Designing a minibinder against a Schistosoma glucosidase

A tryptophan on a loop of Schistosoma mannosyl-oligosaccharide glucosidase marked one side of the binding site, offering a broad indole ring for a partner to lean on. Beside it ran a strip of largely hydrophobic helical surface, flanked by arginines. All structures and outcomes here came from computer modelling of the interfaces, and none was measured.

Target sequence, possibly a single domain: MRLVRVTVKTPSLQLVDTSFGYVNLFPFLLKVLSPTSPRLPRLLADLSNKELLWSEFGLRSINLKSPFYHTHNTKDDPPYWRGAIWININYLAVQALRYYSHHSRTPVPVAAEAKRLAEQLTQNLARTVLGGLERTGHLWEQYNDQTGNGQRGHPFSGWTSLISLIISDSS

Starting binder, 64 residues in three helices: DDDDDDFLGNFSPKMVARMARTIRKKIDKYAKAGDKRLYKFWKSIFKMFKPLVKEYYYMKKAQQ

A model of the two together, with the target as the first chain:
């Protein structure tokens, strides 16, 4: 890379790219994005980008280049959306990927990519959540995107138990 | 040429309202059905949705 130090205040396309996170997924997560939208294949490419949200443990909550990545929360900041993996959002992502992969109006190459990503994300989440359960005996509120370890709230979060539905819906 | 597509389109007030209604419909559905697990799940989604939108607008404003 020619210039390694990227500041928070790069006001062009880089700042736009560094803001990408869970909030940008919501039209897709909630299935409001049209299956034929040209934004859908673009979102799938960004979603699967290891430099953005894709990790071997699940989808991180903000991309690696964000100035907010792994920053500590302050009392004035929204909680906890600093890179950690939240299973409730990842469950919606798997469900949305499956939805678009089977939708009759989704273009064939886009549907194929959505199916591929649903399978890979399901495998990653199962490994993360079930591996954490094996090691600690707990389901966790969130998981570290660099290590896969559970963190923060840990006894029996309601949404993390949805891992069984993620695995069972993968056919 | 659509340079504003890099955010999955603009988060217009109409789009934000549509997404909020979608989540609220799910919350109401599972409250009426007595499904405590999915009710709590969708409340957690709404709880995350509101501050994520605020953080997005804050980051967007900081770019100006």
């Amino acid at each position: 890379m020619r210039l390694v130090r990227v500041t928070v205040k790069t006001p062009s396309l880089q700042l736009v790219d560094t803001s990408f996170g869970y909030v940008n997924l919501f039209p897709f997560l909630l299935k409001v994005l049209s299956p034929t939208s040209p934004r859908l294949p673009r979102l799938l490419a960004d979603l699967s980008n290891k430099e953005l949200l894709w990790s071997e443990f699940g989808l991180r909550s903000i991309n690696l280049k964000s100035p907010f990545y792994h920053t500590h929360n302050t009392k004035d900041d929204p909680p906890y959306w600093r890179g950690a993996i939240w299973i409730n959002i990842n469950y919606l992502a798997v469900q949305a990927l499956r939805y678009y992969s089977h939708h009759s109006r989704t273009p064939v190459p886009v549907a194929a990519e959505a199916k591929r990503l649903a399978e890979q994300l399901t495998q990653n989440l199962a490994r993360t959540v079930l591996g954490g359960l094996e090691r600690t005996g707990h389901l966790w509120e969130q998981y570290n995107d660099q290590t896969g370890n559970g963190q923060r709230g840990h006894p029996f979060s309601g949404w993390t138990s949805l891992i069984s539905l993620i695995i069972s819906d993968s056919s | 040429d659509d340079d504003d597509d890099d955010f999955l389109g603009n988060f217009s007030p109409k789009m934000v309202a549509r997404m909020a209604r979608t989540i609220r419909k799910k919350i109401d559905k599972y409250a009426k059905a007595g499904d405590k697990r999915l009710y709590k799940f969708w409340k957690s989604i709404f709880k995350m949705f509101k501050p994520l939108v605020k953080e997005y607008y804050y980051m967007k404003k900081a770019q100006q």

The binder's third helix lay along target W81, F26 and L92, its second covered target L30, and its first reached target R39 and L43. Each step made three binder mutations in the baseline, the best design up to that point, so their individual effects could only be inferred.

1. P13R, R37E and F49Y left predicted binding essentially unchanged, and the starting design remained the baseline. Binder position 13 made no lasting contact with either side chain. On helix 3, the charge reversal at 37 exchanged contact with target L162 for G158, while binder Y49 rested on target F26 as phenylalanine had. The pose moved, but the interface seemed to accommodate both the acid and the added hydroxyl.

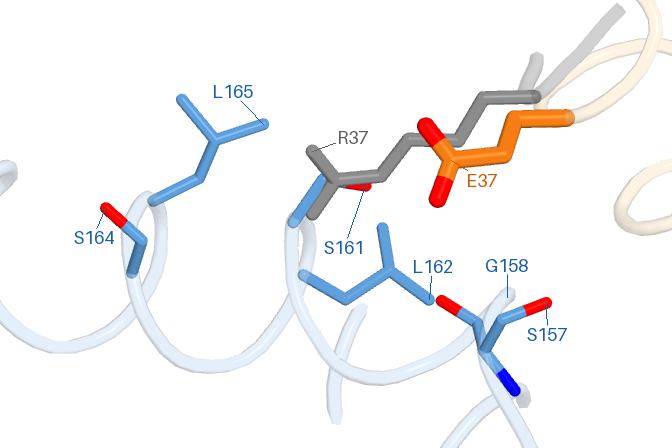
R37E near target G158 and L162, with the old side chain gray, the new one orange and target residues blue. These views use one predicted model apiece and draw its polar contacts as dashes; only those that persist from model to model count as bonds in the text.

2. D6E, L8V and F49L underperformed in silico and were dropped. Binder position 6 stayed clear of the target. Its helix 1 neighbour L8 had lain against target L43, whereas the shorter valine only grazed target R2 in a shifted pose. Binder L49 still met target F26, but binder S44 and I45 lost target N88. Shrinking two hydrophobic side chains may have loosened the fit.

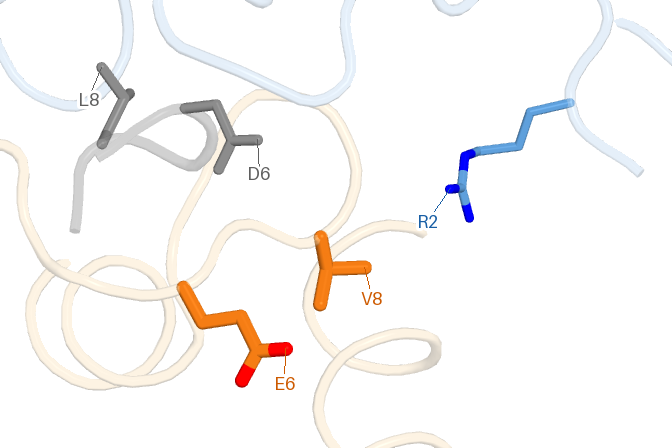
L8V and D6E with target R2, the old binder overlaid on the new pose.

3. D5W, T22Y and M48W were predicted to diminish binding, so the baseline stood. Binder W5 replaced a salt bridge to target R39 with a backbone hydrogen bond, and binder Y22 spread onto target L30 and K31. On helix 3, W48 kept target W81 and W86 but exchanged I89 for W159. The binder moved, and its S44 and I45 again left target N88. A rigid indole perhaps fitted this aromatic cluster less well than flexible methionine.

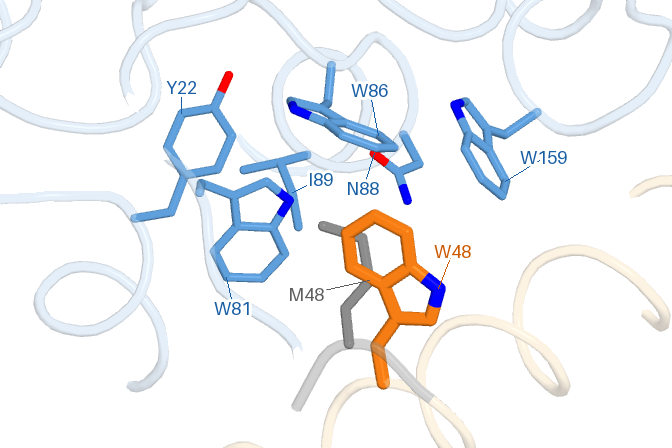
M48W among target W81, W86, I89 and W159.

4. The baseline also outperformed M48T, L52K and E55V in silico, and this helix 3 variant was discarded. Binder T48 reached only target W81, losing W86 and I89. Binder K52 kept target W81 but left V23 and F26, hydrogen bonding to the backbone of P79 instead. Valine at binder 55 could not preserve the salt bridge to target R82. Both hydrophobic coverage and a charge pair had gone, and either could explain the decline.

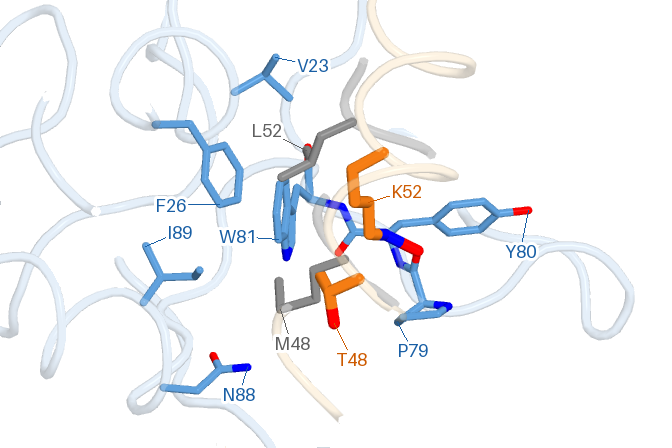
L52K and M48T near target V23, F26, P79 and W81.

5. D5E, F11P and Y56W were predicted to boost binding and formed the new baseline. Binder E5 kept the salt bridge to target R39 and also lay against P27. In the binder's loop, P11 retained target V23 while giving up P27. Binder W56 extended the tyrosine's contact with target V23 to S19 and hydrogen bonded to N24. In the altered pose, binder G9 and N10 also bonded to target N24, and binder N10 to target D17. The broader ring or a stiffer loop may have helped.

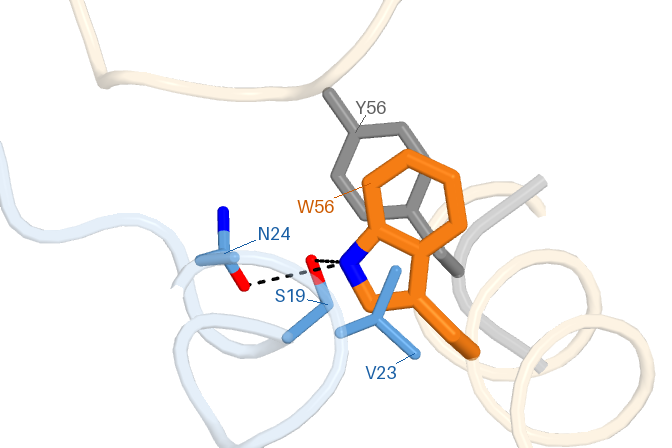
Y56W beside target S19, V23 and N24.

6. With G9Y, F49Y and K60Q, the design performed on a par with the baseline in silico and was not kept. Binder Y9 traded glycine's backbone bond to target N24 for contacts with F20, R42 and D46. Binder Y49 again sat on target F26, and Q60 swapped a salt bridge to target D17 for a hydrogen bond to S19. As the pose changed, binder N10 lost its hydrogen bonds and E5 its salt bridge, so gains and losses may have cancelled.

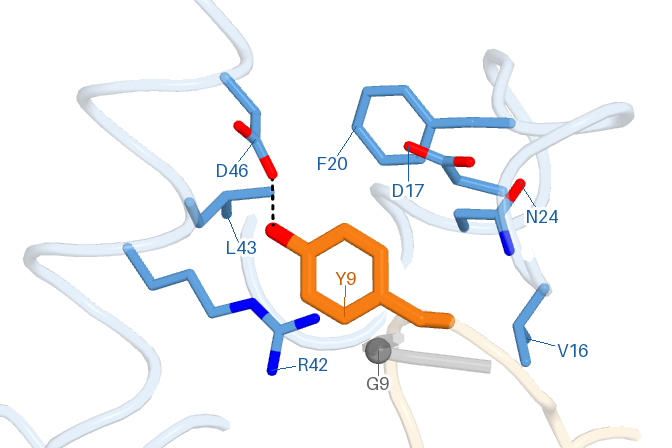
G9Y near target F20, N24, R42 and D46.

7. Predicted binding diminished sharply with F7M, M19Q and L52D, which were rejected. Binder position 7 had no lasting contact before or after. On helix 2, Q19 met the same target F26, P27 and L30 as methionine, but brought a polar amide to that oily patch. Binder D52 abandoned target V23, F26 and W81 and merely brushed P78 as the binder shifted. Carboxylates are costly to strip of water, making this mutation a likely contributor.

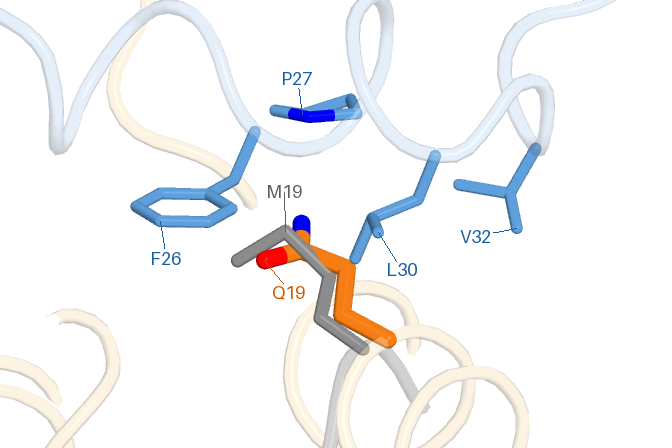
M19Q against target F26, P27, L30 and V32.

8. I23V, M59Q and Q63M underperformed in silico, leaving the baseline in place. Binder V23 still touched target L30. Near the end of helix 3, M59 had nestled against target I62, F68 and R82, and Q63 had hydrogen bonded to target D17 and T18. Neither replacement held any contact in the new pose, which suggested that this end of the helix had provided useful anchoring.

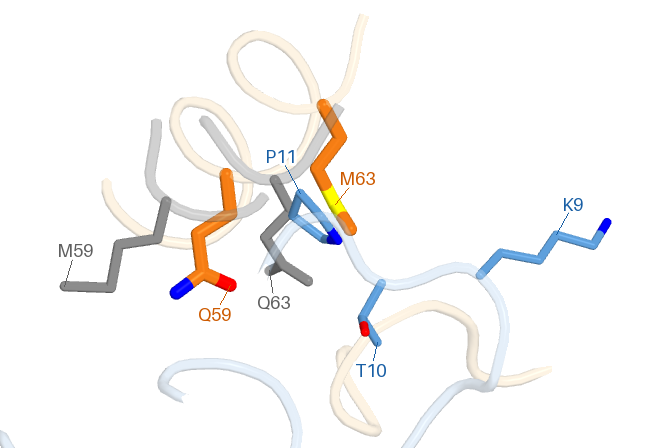
Q63M and M59Q with target K9, T10 and P11, the old binder overlaid on the new pose.

9. E55D, K60F and Q63H made little difference to predicted binding and were set aside. The binder shifted, and its D55 paired with target R5 instead of R82. Binder F60 and H63 lost their predecessors' polar links to target D17, while binder L52 and W56 gained target P79 and F26, respectively. Since losing Q63's bonds was tolerated here, M59Q became the stronger suspect in step 8.

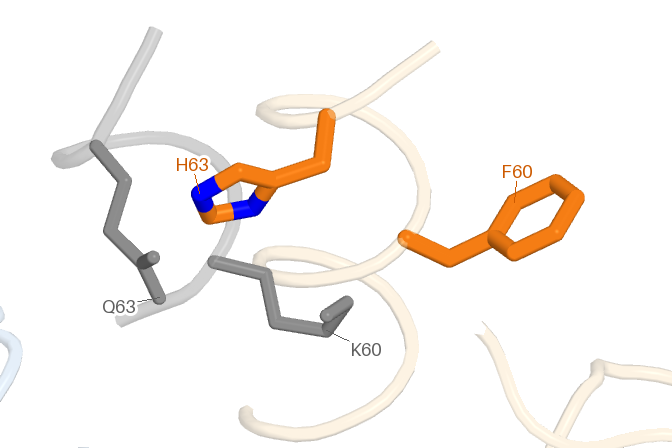
Q63H and K60F, with the old binder overlaid on the new pose and no target residue near enough to draw.

10. T22I, R37A and W56Y roughly matched the baseline in silico without replacing it. Binder I22 stayed on target L30, while A37 gave up target L165 and only skimmed S161. Binder Y56 covered target S19 and V23 but lacked the hydrogen bond to N24. The bonds from binder G9 and N10 also vanished, while binder F7 gained target N24 and P27. Reversing Y56W at no evident net cost cautioned against crediting tryptophan alone for step 5.

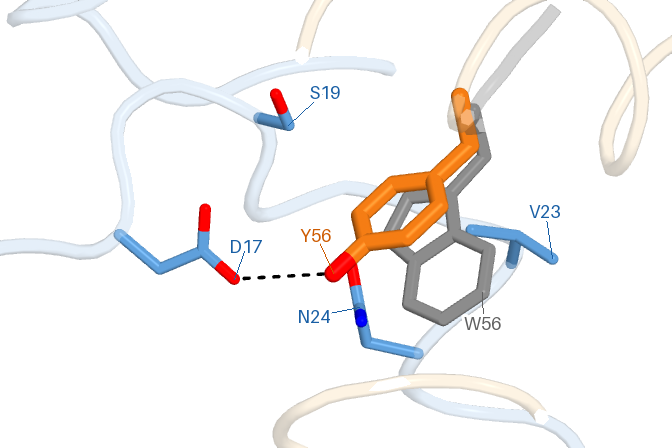
W56Y beside target S19, V23 and N24.

11. G9I, P51G and E55D outperformed the baseline in silico and were carried forward. Binder I9 lost the backbone bond to target N24 and made only glancing contacts, while G51 largely withdrew from target W81. The shorter acid, binder D55, lay against target W81 and kept the salt bridge to R82. On helix 1, F7 gained target V23 and P27, and L8 gained target R39. Closer packing plausibly outweighed the loss of binder N10's hydrogen bonds, though E55D had brought no gain among the mutations of step 9.

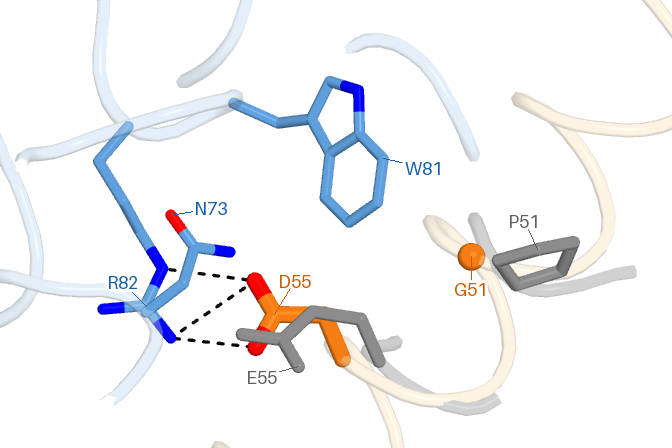
E55D and P51G near target N73, W81 and R82.

12. D6E, R18K and V53A were predicted to diminish binding and were not adopted. Binder D6 had by now formed a salt bridge with target R39, which the longer glutamate lost. Binder K18 settled on target V32, and A53 lost valine's faint contact with target V23. The shifted pose pulled binder F7 and P11 off target V23 and brought binder K26 close to target K31. Lost packing and repulsion between these lysines could both have contributed.

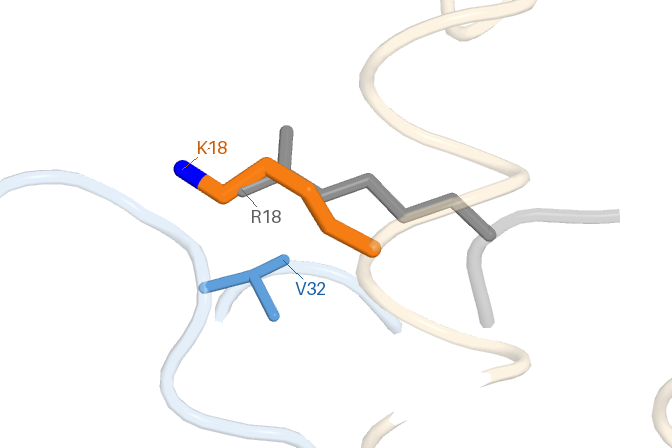
R18K beside target V32.

13. F7I, I9E and L52F underperformed by a wide margin in silico, and the baseline held. Binder I7 kept target P27 but exchanged V23 and N24 for L33, and binder E9 formed a salt bridge with target R39. Binder F52 retained target V23 and F26 but lost Y22 and W81 as the pose moved. Phenylalanine is hydrophobic, so if position 52 was responsible, leucine's shape mattered as well as its lack of charge.

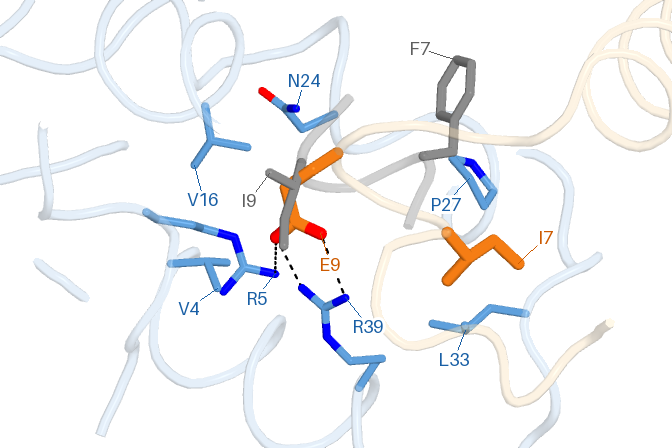
I9E and F7I near target N24, P27, L33 and R39.

14. Predicted binding held level after D4N, T22V and L38M, and the baseline was retained. Binder N4 lost a marginal contact with target P27, binder V22 sat on target L30 as threonine had, and binder M38 just reached target Y91. These positions appeared peripheral, with 22 accepting threonine, isoleucine or valine, all branched close to the backbone.

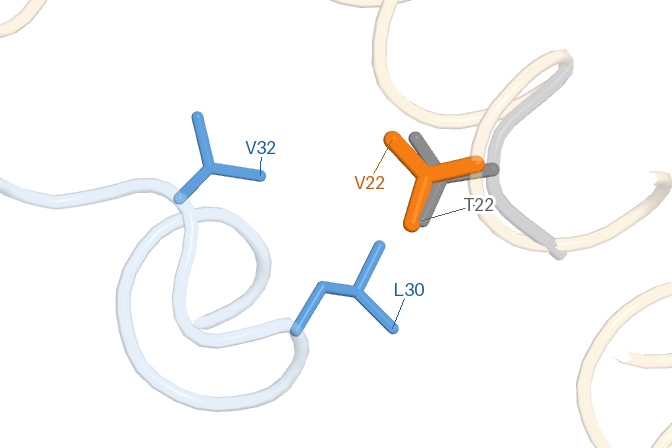
T22V near target L30 and V32.

15. L8F, F41L and L52D were discarded after a large predicted drop in binding. Binder F8 kept target R39 and L43 but traded P27 for N24. On helix 3, the smaller L41 lost target L92 and W159, and D52 lost target Y22 and W81 while remaining against V23 and F26. The shifted binder thus covered less of the aromatic surface and held a charge against nonpolar side chains, both probably unfavorable.

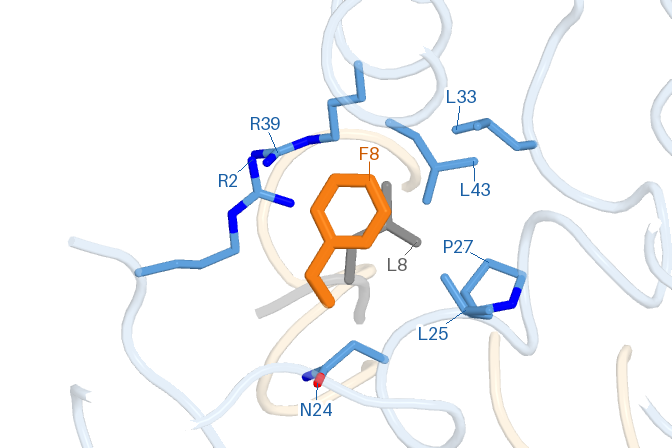
L8F near target N24, P27, R39 and L43.

16. N10S, P11I and L52D fell far short of the baseline in silico and were rejected. In the binder's loop, position 10 stayed free of lasting contacts, and I11 met target V23 as proline had. Binder D52 kept target V23 and hydrogen bonded to W81, but lost Y22 and F26. The pose shifted, taking binder F7 off target V23. With the loop's contacts so little changed, this was the clearest sign that a hydrogen bond could not replace leucine's packing.

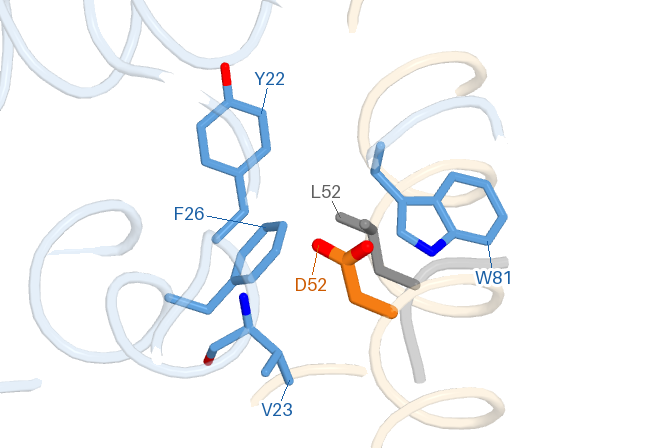
L52D among target Y22, V23, F26 and W81.

The best design overall was that of step 11, carrying D5E, G9I, F11P, P51G, E55D and Y56W. It far outperformed the start in silico, and its interface was modelled with confidence.

Final binder: DDDDEDFLINPSPKMVARMARTIRKKIDKYAKAGDKRLYKFWKSIFKMFKGLVKDWYYMKKAQQ

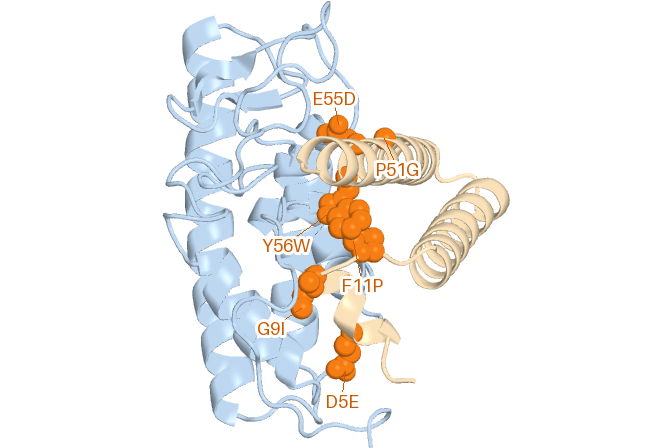
The final complex, with the target pale blue, the binder pale orange and side chains that differ from the start as orange spheres.

The predictions favored a hydrophobic face on binder helix 3, above all leucine at 52 against target Y22, V23, F26 and W81. Every variant replacing it underperformed, although none changed it alone. They also favored methionine at binder 48 beside target W81 and W86, phenylalanine at 41 against target Y91, L92 and W159, and methionine at 59 on target F68. Binder 49 and 56 suited aromatic rings, over target F26 and V23 respectively. Binder W42 and I45 covered target L92 but were never varied.

On the other helices, the predictions favored binder F7, L8 and M19 around target P27, with acids at the edges of the interface: binder E5 and D6 near target R39, and binder D55 by target R82. Binder 37 was permissive, and the hydrogen bonds to target D17 and N24 appeared dispensable. The changes to avoid, by these predictions, were charge or an aromatic ring at binder 52 and, more tentatively, resizing the side chains at 8, 41 and 48 or making 19 and 59 polar.